Q: The target is the liver-like fatty acid-binding protein from Branchiostoma: MAANSYTGTWTLDSSDNFDEFMKAIGVGEEMRKIGNAAKPTFEILQDSDRFTWTTVTEVGEHTNSFTIDKQVEEIVMDGTKKMTTYTWNGPKLEAVYDYQGQPVVISREVQGDVMTAVLTVGDVICTRQYKRQN

The starting nanobody, numbered sequentially along its chain, is: EVQLAESGGGLVEPGGSLRLSCAASGRTLSGGAIGWGRQAPGKQRELVATILGRGQTIYVDSVKGRFTISRDNAKNTVYLQMNSLKPEDTAVYYCNALKLLTFFYIIESWGQGTQVTVSS

The two are predicted to dock like this:
Amino acid sequence: MAANSYTGTWTLDSSDNFDEFMKAIGVGEEMRKIGNAAKPTFEILQDSDRFTWTTVTEVGEHTNSFTIDKQVEEIVMDGTKKMTTYTWNGPKLEAVYDYQGQPVVISREVQGDVMTAVLTVGDVICTRQYKRQN
Amino acid sequence: EVQLAESGGGLVEPGGSLRLSCAASGRTLSGGAIGWGRQAPGKQRELVATILGRGQTIYVDSVKGRFTISRDNAKNTVYLQMNSLKPEDTAVYYCNALKLLTFFYIIESWGQGTQVTVSS
């Protein structure tokens, strides 16, 4: 397995149950239509435990930088600011935040040229897969 | 942070047309998503139309086919052409800017609003 395996450009290949995930975290109808229509590209630079992660969609572009096990302030899906920590769980890159007393877990794993993201809140599970581009 | 200024509201008869404008400052709109929401008397504010960074447009069903959103990136301005207006379209219309964050979208800001009244 190559070091810095998240580095690269990734495009959304498939998505399962994303509308229900967004609904479960309180996203309204038009915003869900926007989210479902978006086809994100990730441009990721991983340097050991440091990440620079750019997301590009039809909405725009956003760059997030974080270091494993160091808190960062993020605006989370309900629009509030939370201190978020990115951690390793075995081979998986995970972030957890609270939504109205329930944990929202975002877990990602790279296996070769496929990155699998599993988004969880309550009993709702969303799976999104990304393919590495060149 | 983006600042938004709406104009173009007014009084029209049913079946009439209005064109709303939203001028943005503080950042460019190119590559970003801008939209319109409205708040009718006694109701919650709702999004009605959005134009995405590459030009795709999204509408709620109640305005689809009647409203058209467009953008002029050179003027940093978004327009809402409202045709075949109905009394139920009466509302304060707000321009809004969407911001992409790590995994989702939020409304970064709303404008001050412009009144649209449709009555005979």

A: All structures and binding effects here are computed predictions, not measurements.

Q: What does F104Y, in the binder's CDR3, do?

A: It is predicted to be harmless, leaving binding about the same. Phe104 rests against the target's Met77, and Tyr104 does likewise. The shared aromatic ring seems to supply the contact, with no evident benefit from the added hydroxyl. The starting design remains the incumbent, the best so far, on which each new mutant is built and against which it is judged.

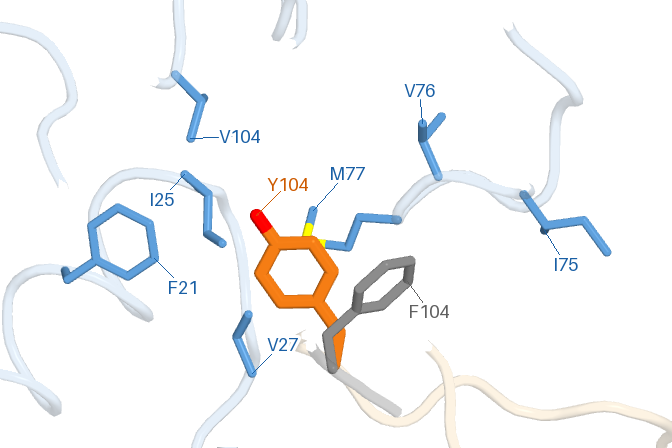
F104Y is shown near target Val27, Ile75 and Met77, with the old side chain gray, the new one orange and target residues blue. Dashes in these pictures mark polar contacts in a single prediction; the text counts only contacts that most of the models share.

Q: How about T50F, in CDR2?

A: This mutant is predicted to bind more weakly. Thr50 hydrogen-bonds to the target's Glu30 and touches its Ile34, both in a helix. Phenylalanine is much larger and has no hydroxyl, so it probably suits this partly polar spot poorly. The mutant cannot be placed reliably on the target, leaving its contacts unknown. Thr50 stays.

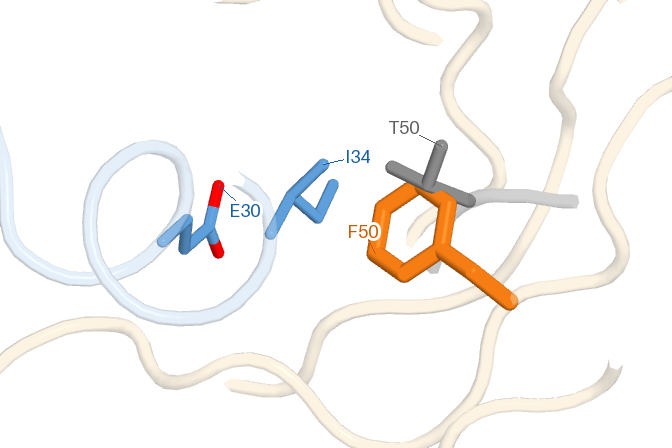
T50F is shown with target Glu30 and Ile34.

Q: And Q56R, in the same loop?

A: The change is predicted to impair binding. Gln56 only grazes the target's Ala37 and Glu58. An arginine might seem a natural partner for that glutamate, but no dependable pose emerges to show such a pairing. The contacts do not explain the loss, and Gln56 is kept.

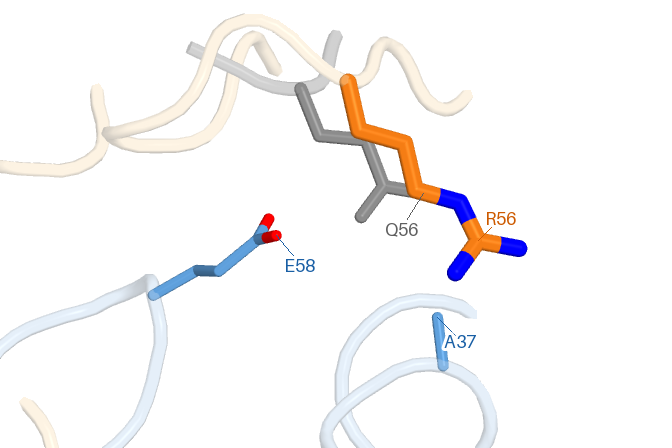
Q56R appears beside target Ala37 and Glu58.

Q: What happens with T102Y, in CDR3?

A: Weaker binding is predicted, so the incumbent stands. Thr102 lightly brushes the target's Thr55, His62, Asn64, Glu74 and Tyr86, mostly strand residues. With these neighbours close by, there may be no room for a tyrosine ring, although the mutant's placement is too uncertain to show a clash.

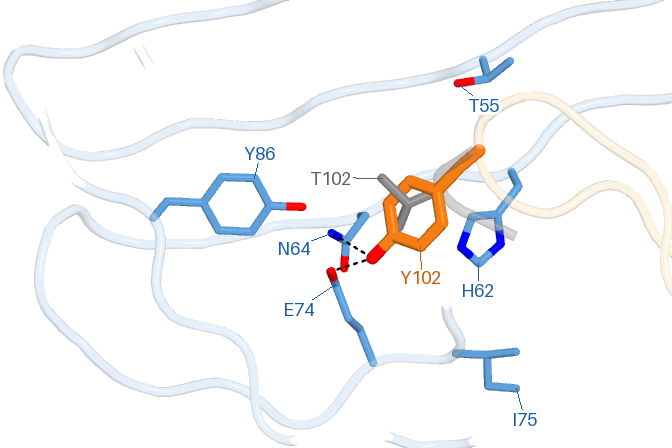
T102Y is drawn among target Thr55, His62, Asn64, Glu74 and Tyr86.

Q: What about A33I, in CDR1?

A: It is predicted to be harmful. Ala33 sits against Val59 in a target loop. Isoleucine offers more hydrophobic surface, but its branched side chain may overfill a space that suits a methyl group. There is no trustworthy pose to confirm this, and the alanine remains.

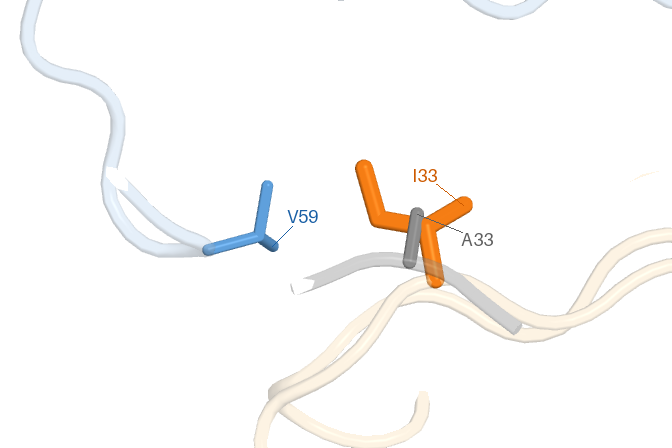
A33I is shown next to target Val59.

Q: How does F104I fare in CDR3?

A: The mutant is predicted to bind more weakly and is set aside. Its position on the target is unresolved, so it is unclear whether Ile104 retains the contact Phe104 makes with target Met77. Since tyrosine is tolerated here, the position appears to want a broad aromatic ring, with hydrophobicity alone not enough.

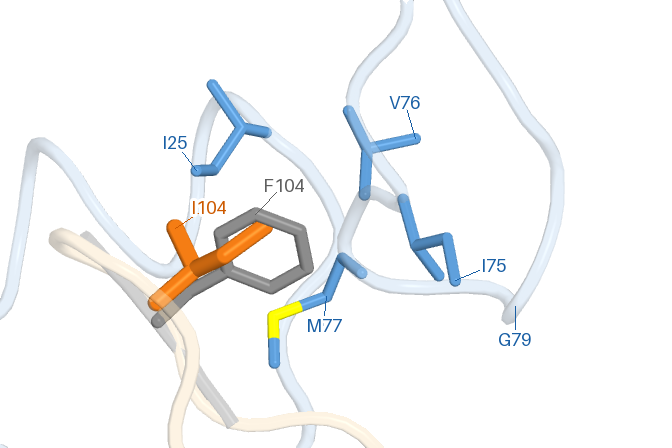
F104I appears with target Ile25, Ile75, Val76 and Met77.

Q: What does I58Q do in CDR2?

A: It is predicted to impair binding. Ile58 lies against Lys33 and Ile34 on the target's helix. Polar glutamine is probably a poorer match for an isoleucine and the hydrocarbon stem of a lysine, though its own contacts cannot be read with confidence. The incumbent keeps Ile58.

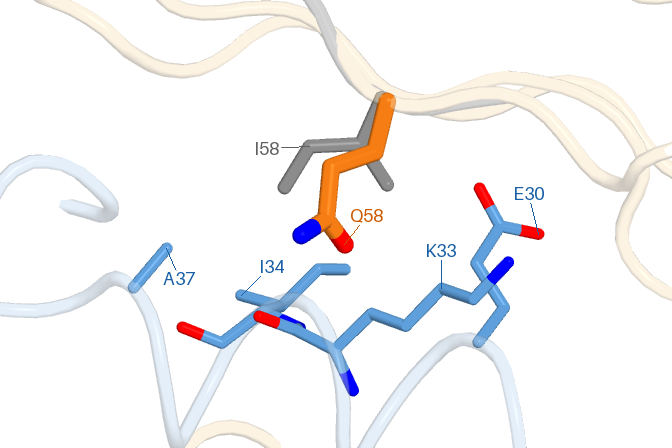
I58Q is laid onto the earlier design's pose, near target Glu30, Lys33, Ile34 and Ala37.

Q: And R54N, also in CDR2?

A: This mutant is predicted to bind more tightly and becomes the incumbent. Arg54 meets the target's Glu58 through packing, a backbone hydrogen bond and a salt bridge. Asn54 keeps only the packing, while elsewhere the binder's Leu100 gains contact with target Gly60. The local contacts do not explain the gain. Perhaps the shorter side chain lets the binder settle better against this loop, and salt bridges open to water often contribute little.

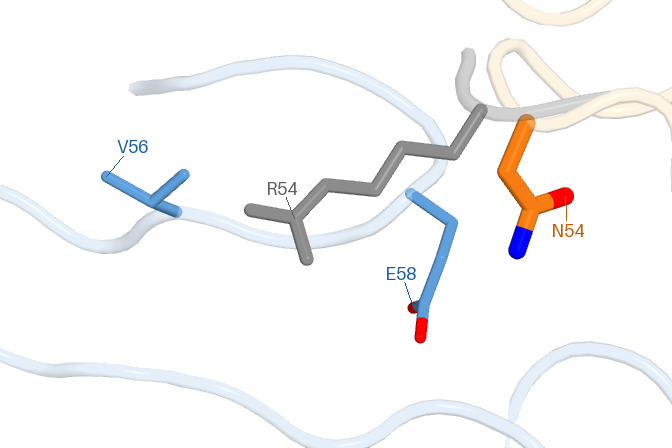
R54N is shown with target Val56 and Glu58.

Q: What comes of I106P, in CDR3?

A: The change is predicted to be harmful and is not kept. Ile106 makes only glancing contact with the target's Met77, so little direct packing is at stake. Proline restricts the backbone and removes its amide hydrogen, which could distort the loop, but the modelled complex is too uncertain to tell.

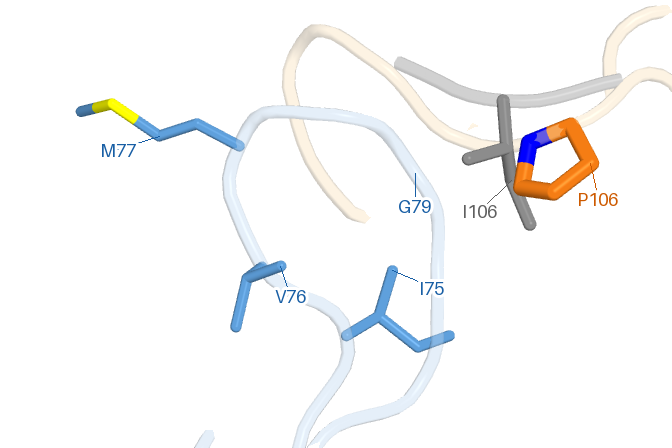
I106P is drawn near target Ile75, Val76, Met77 and Gly79.

Q: What about L101P, in the same loop?

A: This mutant is predicted to bind far more weakly. Leu101 leans on the target's Ile75, and with proline no reliable arrangement is found. Proline may both give up that packing and bend the backbone beside the binder's Leu100, which touches the target's strands. Leu101 stays in the incumbent.

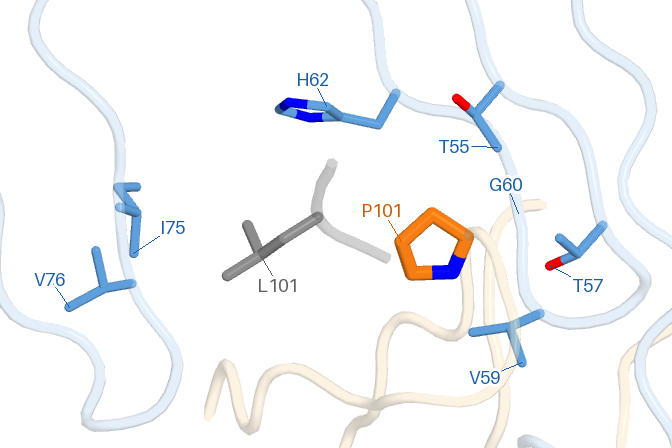
L101P is overlaid on the earlier design's pose, with target Thr55, Thr57, His62 and Ile75.

Q: How does T102G, in CDR3, turn out?

A: It is predicted to improve binding, and joins R54N in the incumbent. Where Thr102 only skims its target neighbours, Gly102 forms a backbone hydrogen bond to target His62. The binder's Phe103 trades target Ile106 for Asn64, and its Phe104 gains target Met31. Together with the tyrosine result, this suggests that a side chain here gets in the way, while small, flexible glycine lets the backbone approach the strand.

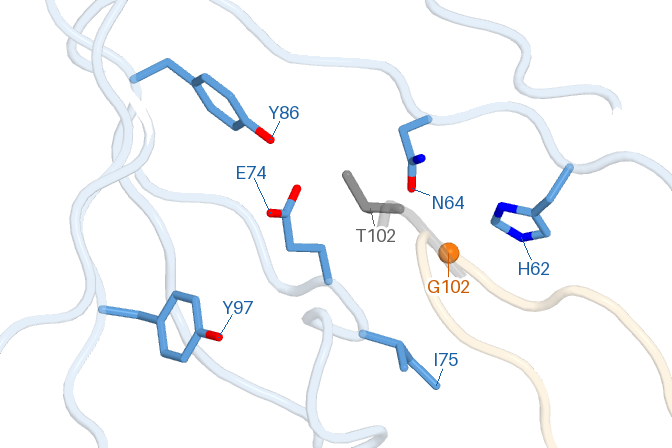
T102G appears among target His62, Asn64, Glu74, Tyr86 and Tyr97.

Q: With Gly102 in the loop, what does I106P do?

A: It is again predicted to impair binding, and Ile106 remains. Neither residue holds a steady contact with the target, yet the binder's Phe103, Phe104 and Tyr105 lose their packing against target Asn64, Val27 and Met31, respectively. Position 106 therefore seems to act indirectly, by shaping the loop that presents these rings.

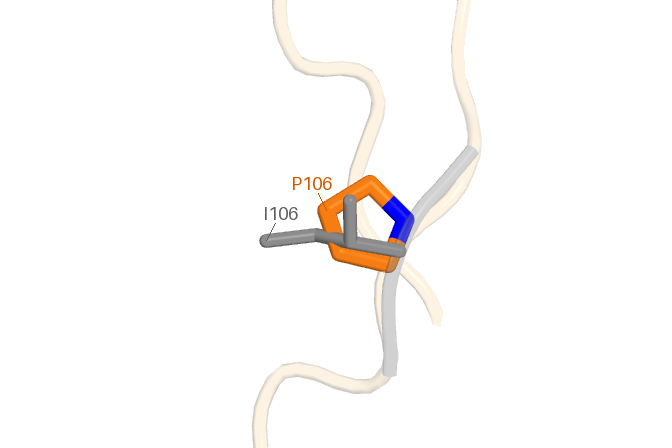
I106P is shown with no target residue close enough to be drawn.

Q: And F103P, nearby in CDR3?

A: The mutant is predicted to bind more weakly. Phe103 contacts Asn64 on a target strand, whereas Pro103 meets the target's Val76 and Met77. These contacts apparently fail to make up for the lost aromatic ring, the stiffer backbone, or both. Phe103 is retained.

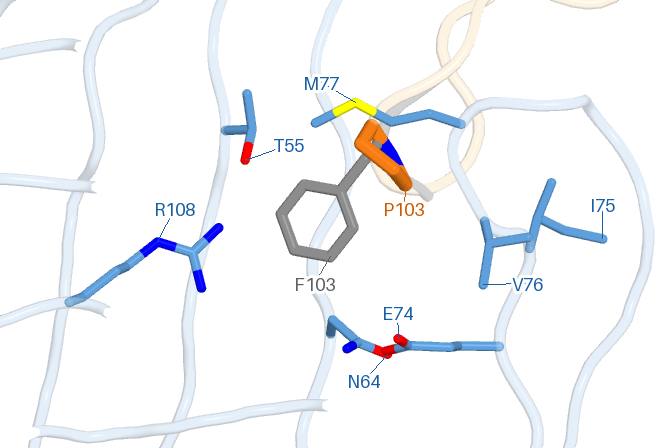
F103P is drawn with target Asn64, Glu74, Val76 and Met77.

Q: What is the effect of L101R, in CDR3?

A: The change is predicted to be helpful and is carried forward. In the incumbent, Leu101 touches the target's His62 and Ile75. Arg101 preserves that packing, and the binder's Gly102 gains a backbone hydrogen bond to target Asn64. Arginine's long stem can plausibly stand in for leucine without constraining the backbone as proline does. No salt bridge appears, so the benefit may come from how the loop sits.

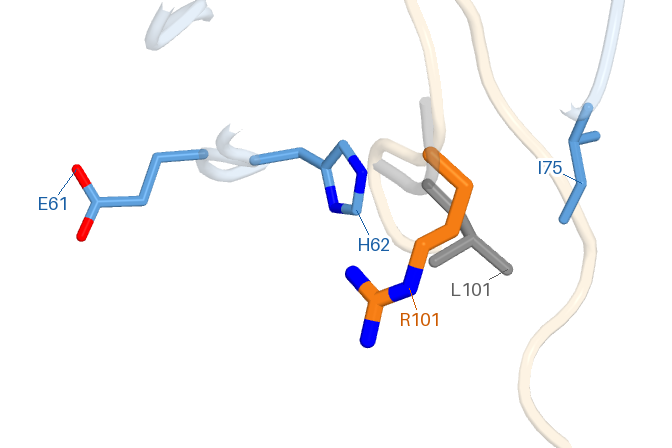
L101R is shown beside target Glu61, His62 and Ile75.

Q: What about G53S, in CDR2?

A: Tighter binding is predicted, making this mutant the incumbent. Gly53 forms a backbone-to-backbone hydrogen bond with the target's Glu58. Ser53 keeps it and also bonds to the backbone of Glu58 through its side chain. The small hydroxyl probably reinforces the existing contact without crowding it.

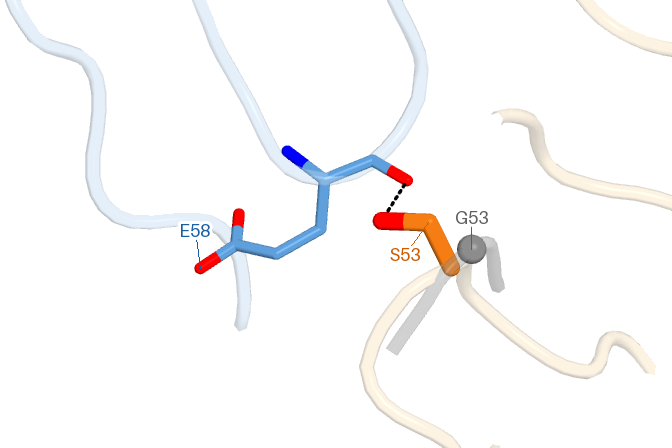
G53S appears next to target Glu58.

Q: How does I106P fare with Arg101 and Ser53 present?

A: The mutant is predicted to bind far more weakly, so the incumbent is unchanged. Ile106 just brushes the target's Ile75 and Gly79, and Pro106 has no lasting contact. The binder's Gly102 loses its hydrogen bond to target Asn64, and its Phe103 comes away from target Asn64 and Glu74. As before, proline seems to unsettle the loop well beyond its own position.

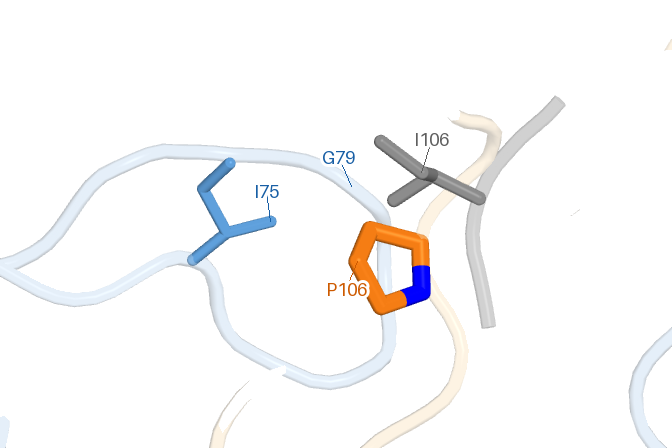
I106P is shown with target Ile75 and Gly79.

Q: Which design is best overall?

A: The one carrying G53S/R54N/L101R/T102G, which has a confidently modelled interface and is predicted to bind far more tightly than the start. Its sequence is: EVQLAESGGGLVEPGGSLRLSCAASGRTLSGGAIGWGRQAPGKQRELVATILSNGQTIYVDSVKGRFTISRDNAKNTVYLQMNSLKPEDTAVYYCNALKLRGFFYIIESWGQGTQVTVSS

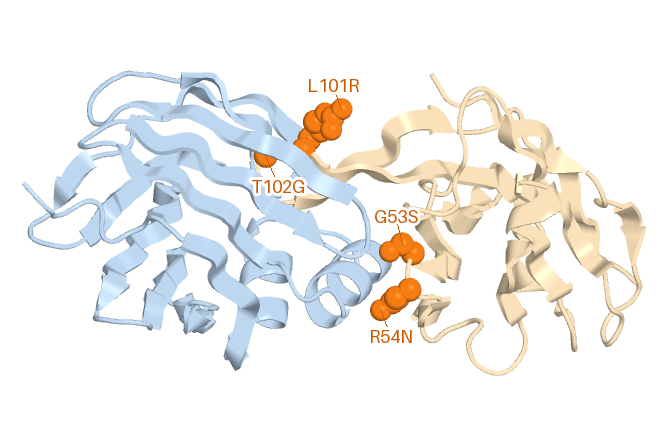
The whole complex shows the target in pale blue and the binder in pale orange, with the side chains changed by G53S/R54N/L101R/T102G as orange spheres.

Q: What does this target want from a binder?

A: The predictions favor a CDR3 that lies close along the target's strands. Binder Leu100 covers target Thr55, Thr57, Gly60 and His62, a long side chain such as Arg101 spans target His62 and Ile75, and Gly102 offers its backbone to target His62 and Asn64. Aromatic rings follow. Binder Phe103 meets target Phe42, Trp53, Asn64 and Glu74, while Phe104 sits among target Met22, Val27, Met31 and Met77. Binder Tyr105 touches target Met31, Ile34 and Val59 and hydrogen-bonds to Thr57.

In CDR2, they favor compact polar residues, Ser53 and Asn54, at the target's Glu58, with Thr50 and hydrophobic Ile58 against the helix bearing target Ile34. Small Ala33 in CDR1 suits target Val59. The binder's framework residues Leu47, Val60 and Asp61 also contact that helix, though no mutant tests them.

They disfavor bulky replacements at binder positions 33, 50 and 102, arginine at 56, glutamine at 58 and loss of the ring at 104. Proline is best avoided at 101, 103 and 106, even where the residue it replaces hardly meets the target.